The target is a cupin domain-containing protein, a member of a family built around a small beta barrel. Its binding site takes in strand residues, a short helical stretch and several loops.

Target sequence: MKKDRLDAMTGGWFVGGFTPAAYTTTAVEVAVQHFPAGYCGAAHHHRQANEVTLLLSGRARMAGMLLVAGDILTLSPGVSSTFEALEACVTVVVKHPSVPNDKYLDTPVQPVPTQPEETHDA

The starting design is a 93-residue helical minibinder: SKEEAEREARKLIRKIVRPFRRELRRLVRAAKDSGFEDFNIKYLIFNSAENFLLLNGYDLSDFDDMFMKKLVDRAFEVYKKFEKEFKEELAKQ

Folding the sequences together gives this model.
Amino acid sequence: MKKDRLDAMTGGWFVGGFTPAAYTTTAVEVAVQHFPAGYCGAAHHHRQANEVTLLLSGRARMAGMLLVAGDILTLSPGVSSTFEALEACVTVVVKHPSVPNDKYLDTPVQPVPTQPEETHDA
Amino acid sequence: SKEEAEREARKLIRKIVRPFRRELRRLVRAAKDSGFEDFNIKYLIFNSAENFLLLNGYDLSDFDDMFMKKLVDRAFEVYKKFEKEFKEELAKQ
Repeated sequence: MKKDRLDAMTGGWFVGGFTPAAYTTTAVEVAVQHFPAGYCGAAHHHRQANEVTLLLSGRARMAGMLLVAGDILTLSPGVSSTFEALEACVTVVVKHPSVPNDKYLDTPVQPVPTQPEETHDA
Repeated sequence: SKEEAEREARKLIRKIVRPFRRELRRLVRAAKDSGFEDFNIKYLIFNSAENFLLLNGYDLSDFDDMFMKKLVDRAFEVYKKFEKEFKEELAKQ
């Protein structure tokens, strides 16, 4: 038997292939996240993971869909996701599988790229 | 060396946080009267930092869990300073 706290986790992610986690696994990732009214995330997609988002409270627009409390939206790999909190929101997110660095932006990179930034394996 | 790597990490964190301050000020205003606890704010900062890094051409695979934690902790310190400034300005109204 093991007891953990959500406030000891990173980004609200408490199950998955990362550290810290309440349970480490590559099968799924699970998070609980809070957003204030007016929060607008960047458009992105996952290449491997399915993303299931439950809007537990509030109102949001996600992937072009209006969500109210209790709504569950499932996004397949490659489907562009956006998130805008129309009210303060609480979400529960499940991703299957847990893949490190599976998030890719759908918007252009900043117009003046830095030379120190590299994308090679290291 | 280990000392050089730590120094470079601290420099990179400062380099990231400096332009990220605009987003942190926006988050302070958005979370006003929310009742969010510190851990809720850190989660929000974590999400915004990931997006900021991707928007600026960084590869998230270059940053391990410890680096991201230090980045979020540093950004949270700045958030709390901006939060205090914002509350003081409201008190003048």

On the target, the strand from Val32 to Phe35 leads into a loop bearing Pro36, Tyr39 and Ala42. Residues from Leu6 to Pro20 form another part of the site, and Asn101, Lys103 and Leu105 complete it. Every structure and binding effect described here is a computational prediction, not a measurement.

We begin with F36I. The binder's Phe36, in the loop after helix 1, rests against the target's His34, Phe35 and Pro36. Checked in silico, the substitution looks like a wash. Isoleucine reaches only Pro36, which suggests that the ring's wider coverage is dispensable in this design. We keep the starting sequence.

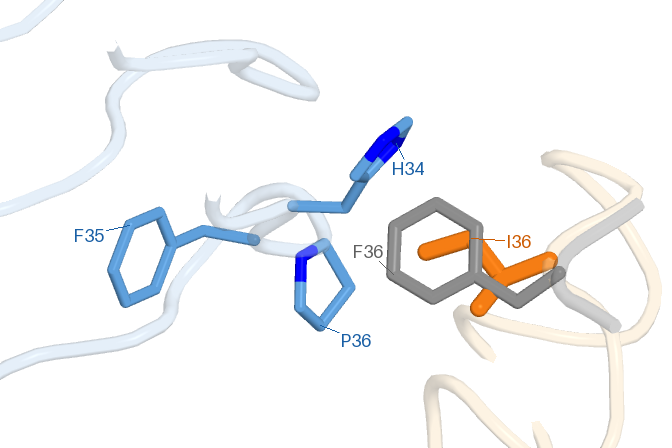
F36I beside the target's His34, Phe35 and Pro36, with the old side chain in gray, the new one in orange and target residues in blue. These views use one predicted model apiece and draw its polar contacts as dashes; the text counts only contacts that most of the models share.

Step 2 pairs R26H in helix 1 with D59S in a loop. Neither original residue has a lasting contact with the target. The model's output for the pair is essentially unaltered binding. The replacements do not engage the target either, which probably explains the result, and neither is carried forward.

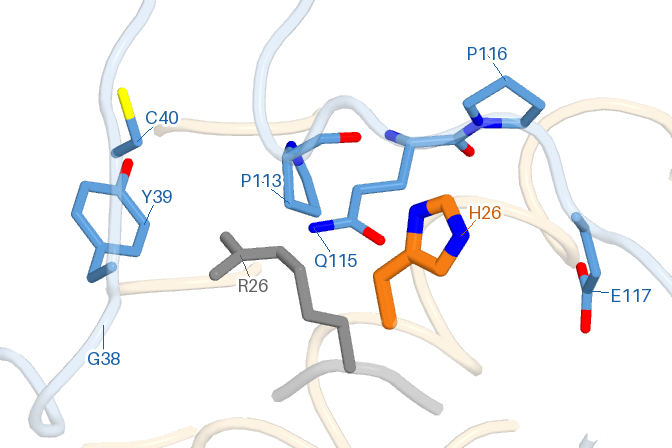
R26H, with target residues including Gly38, Tyr39 and Cys40.

Step 3 combines E50L and D65E. The binder's Glu50, in helix 2, forms a salt bridge with the target's Lys103. Its Asp65, in helix 3, lies against the target's Phe18 and Thr19 and hydrogen-bonds to the Thr19 backbone. With both substitutions in the binder, the prediction is poorer binding than for the best design so far. The variant cannot be placed reliably on the target. Leucine cannot form a salt bridge, and the longer glutamate may fit badly, but we cannot divide the blame. Both are dropped.

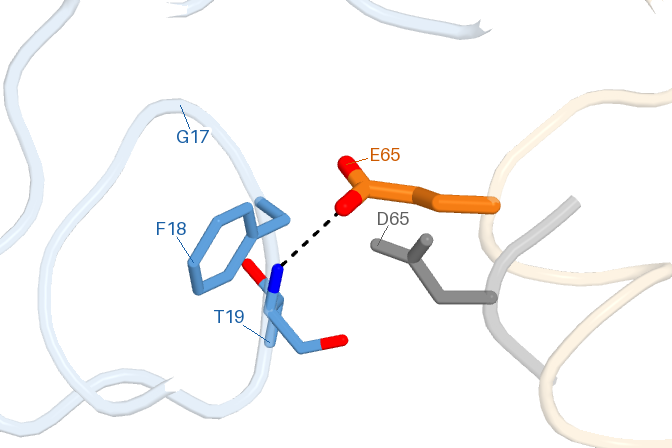
D65E near the target's Gly17, Phe18 and Thr19.

Step 4 makes K15L and N40I. The binder's Lys15, in helix 1, has no stable partner on the target, while its Asn40, in helix 2, touches and hydrogen-bonds to the target's His34. Here is what the pair does: it keeps predicted affinity about the same. The binding geometry is uncertain, so contacts cannot tell us why giving up a hydrogen-bonding side chain costs so little. The starting design stays.

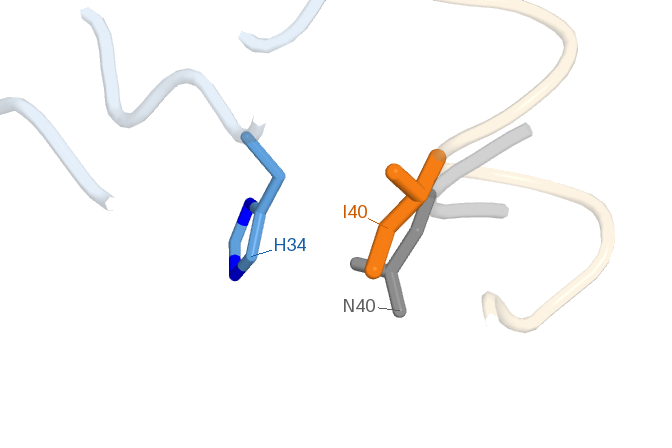
N40I next to the target's His34.

Step 5 is L54Y, in helix 2, where the binder's leucine sits against the target's Lys103 and Leu105. Consider this substitution, which tends to worsen computed binding. No dependable arrangement of the complex emerges. Perhaps a bulky ring with a polar tip fits poorly where a compact aliphatic group sat. Leucine is retained.

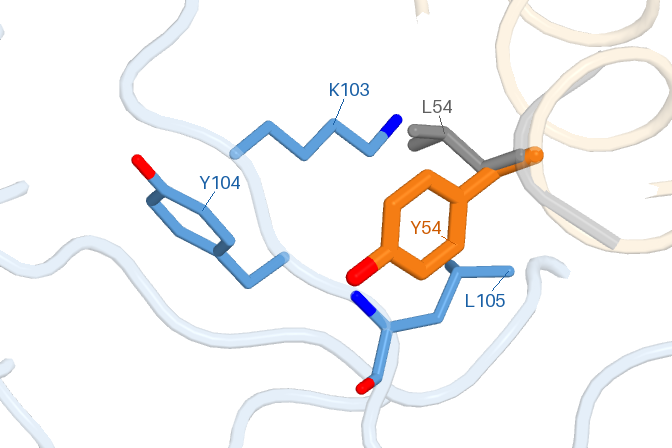
L54Y laid onto the earlier design's pose, beside the target's Lys103, Tyr104 and Leu105.

Step 6 joins L54Y to K15R, again replacing the leucine that meets the target's Lys103 and Leu105, along with a lysine that holds no target contact. Checked in silico, the pair looks like a downgrade and is set aside. Its placement is again uncertain. Since L54Y scores poorly alone, tyrosine is the likely cause, and arginine offers no rescue.

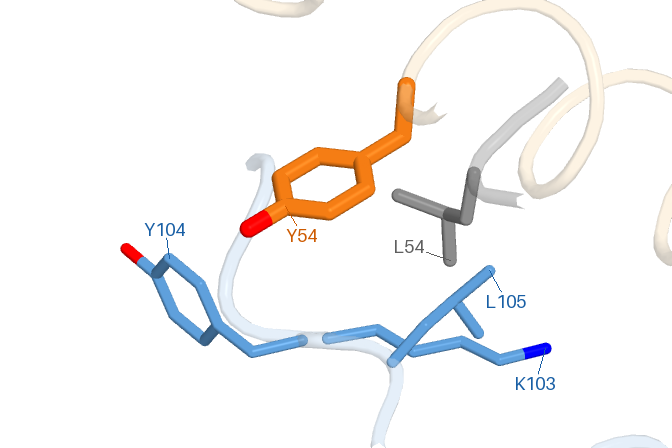
L54Y in the paired variant, with the target's Lys103, Tyr104 and Leu105.

Step 7 makes N40Q and Y43Q in helix 2. The binder's Asn40 hydrogen-bonds to the target's His34, and its Tyr43 lies over the target's Gly11 and Gly12. The model's output is greatly improved binding, and this becomes the best design so far.

The binder's Gln43 keeps the glycine contacts and adds hydrogen bonds to the target's backbone at Val32 and His34, and to the His34 side chain. The binder's Gln40 touches that histidine without a hydrogen bond, and its Phe39 now reaches it too. A glutamine amide both donates and accepts hydrogen bonds, which suits the exposed backbone of a strand. That plausibly drives the gain, although this step does not separate the two substitutions.

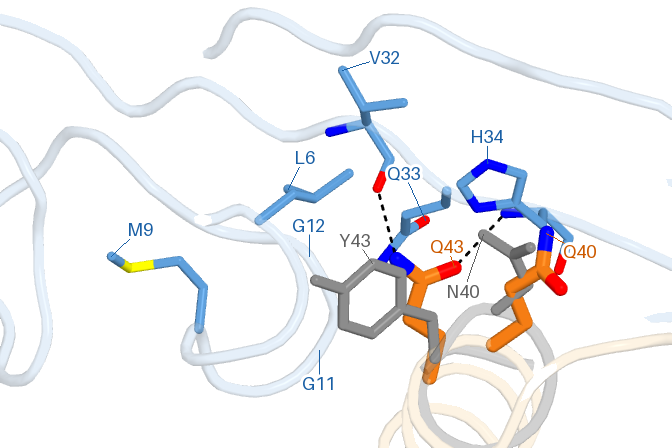
Y43Q and N40Q among target residues including Gly11, Gly12, Val32, Gln33 and His34.

Step 8, Q43L, replaces the glutamine that covers the target's glycines and bonds to its Val32 and His34. With Q43L in the binder, we have a far poorer predicted binder than the best design so far. There is no trustworthy structure to inspect, but leucine is similar in size and has no amide. Together with the earlier tyrosine, this suggests that the position needs well-placed hydrogen bonds more than bulk. Gln43 stays.

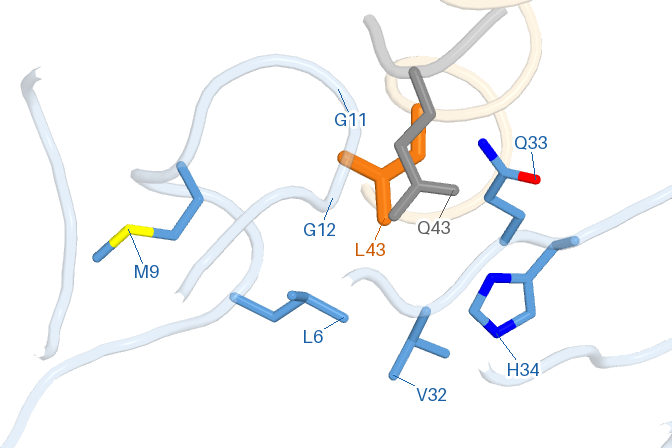
Q43L with target residues including Gly11, Gly12, Val32 and His34.

Step 9 is L60F. This binder loop leucine touches the target's Asn101 and hydrogen-bonds to it through its own backbone. Here is what L60F does: it leaves modelled affinity about where it was. Phenylalanine still touches Asn101, without the hydrogen bond. A larger hydrophobic group seems to offer little beside this polar residue, and we keep leucine.

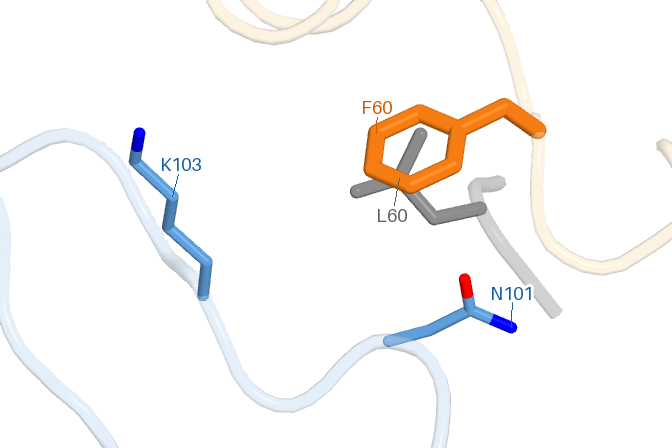
L60F near the target's Asn101 and Lys103.

Step 10 brings N51D and D65M. The binder's Asn51, in helix 2, touches the target's Ala42 and hydrogen-bonds to its Lys103, while the binder's Asp65 meets the target's Phe18 and Thr19. Consider this pair, which improves predicted binding by a wide margin. Both are carried forward.

The binder's Asp51 forms a salt bridge with Lys103 and a hydrogen bond to the Ala42 backbone. Its Met65 gives up the bond to Thr19 but spreads across the target's Thr10, Trp13, Phe18 and Thr19. Nearby, the binder's Ser61 and Met66 gain contacts with the target's Asn101 and Thr19, respectively. Either substitution could be responsible, or both: one puts a negative charge beside a lysine, and the other replaces a charge with a flexible hydrophobic chain beside aromatic rings.

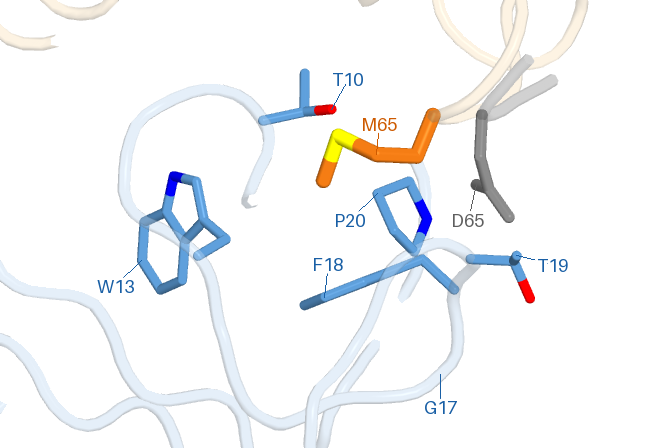
D65M with target residues including Thr10, Trp13, Phe18 and Thr19.

Step 11 is A30M, in helix 1, where the binder's alanine only grazes the target's Pro36 and Ala37. Checked in silico, it looks like an upgrade and joins the best design so far. Methionine lies along the target's Pro36, Gly38 and Tyr39. The binder's Ala31 also meets Pro36, although its Leu44 loses touch with the target's Phe35. The longer side chain probably helps by covering loop surface that alanine cannot reach.

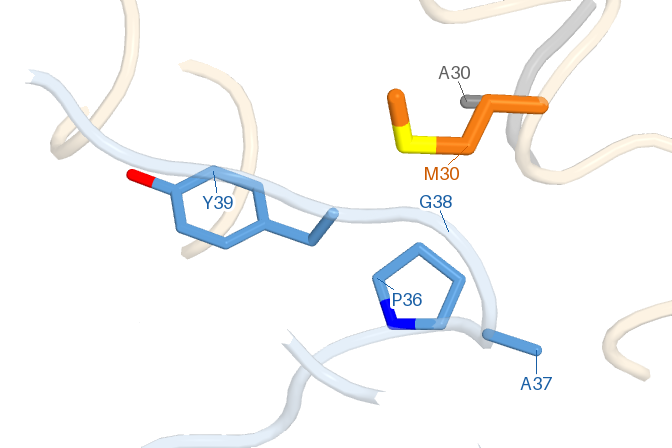
A30M beside the target's Pro36, Ala37, Gly38 and Tyr39.

Step 12, M66Y, changes a helix 3 residue that rests on the target's Thr19. The model's output is much the same binding. Tyrosine only brushes Thr19, so this contact appears to contribute little. Methionine remains.

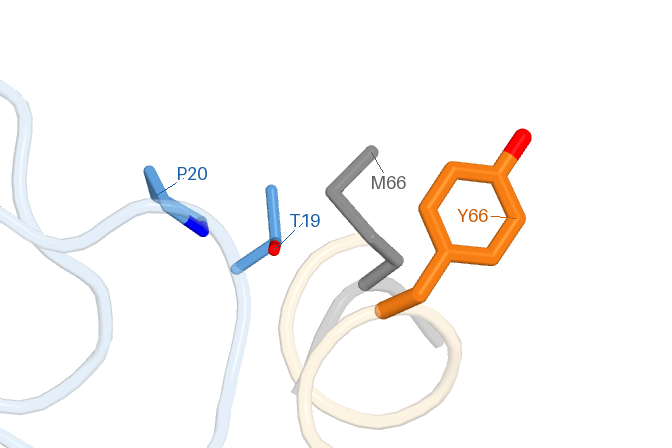
M66Y near the target's Thr19 and Pro20.

Step 13 combines Q40N and M65V. The binder's Gln40 touches the target's His34, and its Met65 spans the target's Thr10, Trp13, Phe18 and Thr19. With these in the binder, predicted binding falls far below that of the best design so far, and neither is kept.

Asparagine regains the hydrogen bond to His34, but the short, branched valine misses Trp13 and Thr19. Elsewhere, the binder's Gln43 loses its bond to the target's Val32 backbone, and its Phe39 and Ala31 part from the target's His34 and Pro36, respectively. The loss may reflect thinner hydrophobic packing, a disturbed fit along the strand, or both. Notice that restoring one hydrogen bond need not improve the interface as a whole.

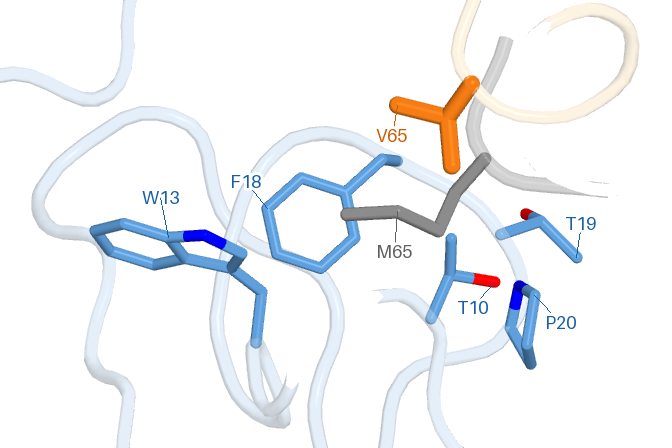
M65V with the target's Thr10, Trp13, Phe18, Thr19 and Pro20.

Step 14 makes two loop substitutions, F36Y and L60Q. The binder's Phe36 covers the target's His34, Phe35 and Pro36, while its Leu60 by now scarcely reaches the target's Asn101. Here is what the pair does: it keeps computed affinity roughly unchanged. Tyrosine preserves the ring contacts and hydrogen-bonds to the Phe35 backbone, and glutamine settles against Asn101. The binder's Asn47 gains contact with Phe35 as its Ala31 loses Pro36. The new polar contacts may only repay the cost of displacing water. Neither substitution is adopted.

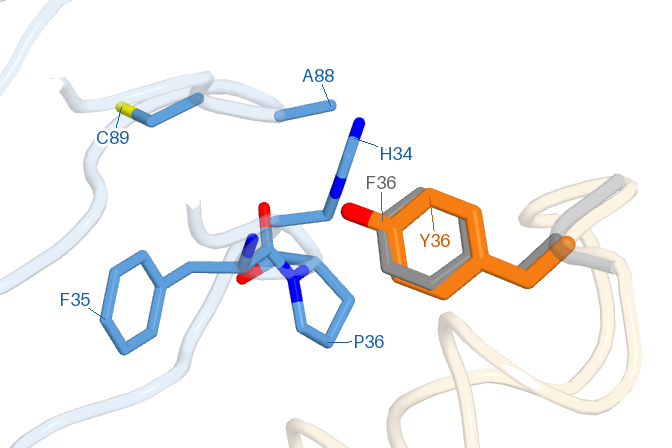
F36Y with target residues including His34, Phe35 and Pro36.

Step 15 pairs L55Y with M66S. The binder's Leu55, in helix 2, touches the target's Leu105, and its Met66 touches the target's Thr19. Consider this pair, which tends to leave predicted binding alone. Tyrosine keeps Leu105 and adds the target's Ala42, serine hardly reaches Thr19, and the binder's Lys69 loses contact with the target's Thr10. Small gains and losses may cancel, or neither change may matter much. We keep the existing residues.

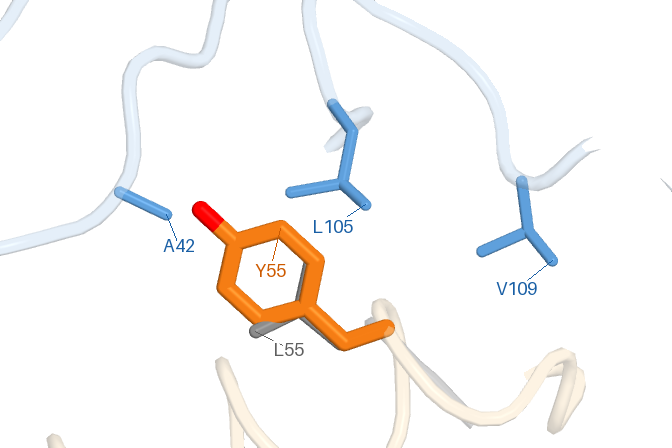
L55Y near the target's Ala42, Leu105 and Val109.

Step 16 is E50Q, at the binder glutamate that pairs with the target's Lys103. Checked in silico, it looks like a wash. Glutamine makes only glancing contact with the lysine, so this salt bridge seems dispensable, perhaps because the binder's Asp51 also supplies one. Glu50 is retained.

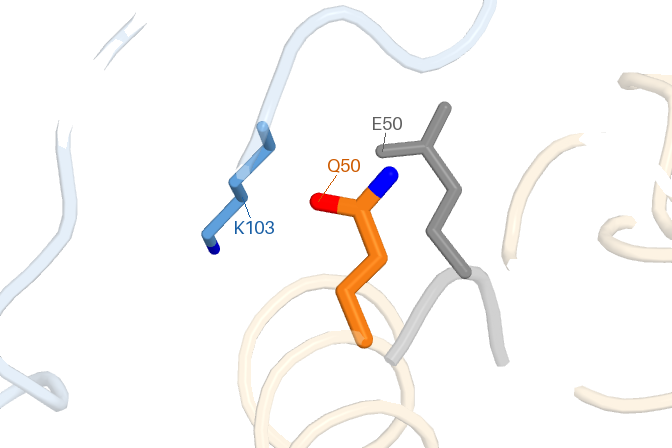
E50Q beside the target's Lys103.

The best design overall is the one from step 11, carrying A30M, N40Q, Y43Q, N51D and D65M. It is predicted to bind far better than the start, and its interface is modelled with confidence.

Final sequence: SKEEAEREARKLIRKIVRPFRRELRRLVRMAKDSGFEDFQIKQLIFNSAEDFLLLNGYDLSDFDMMFMKKLVDRAFEVYKKFEKEFKEELAKQ

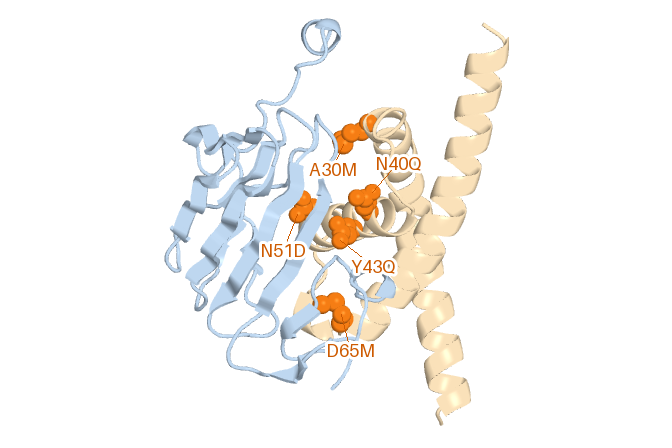
The whole final complex, with the target in pale blue, the binder in pale orange and the side chains that differ from the start as orange spheres.

What does this target want from a binder? The predictions favor glutamine at binder position 43, hydrogen-bonding to the target's strand at Val32 and His34, and a long hydrophobic side chain such as methionine at binder position 30, covering the target's loop from Pro36 to Tyr39. Single substitutions support both. From paired substitutions, they also favor the binder's Gln40 against the target's His34, its negatively charged Asp51 by the target's Ala42 and Lys103, and its flexible Met65 on the target's Trp13 and Phe18. Leucine is preferred to tyrosine at binder position 54, while the changes tried at binder positions 36, 55, 60 and 66 make little predicted difference.

The predictions disfavor leucine at binder position 43, tyrosine at 54, and the combinations E50L with D65E and Q40N with M65V. Broadly, they favor polar groups that meet the target's strand backbone and its lysine, together with hydrophobic side chains long enough to reach its loops.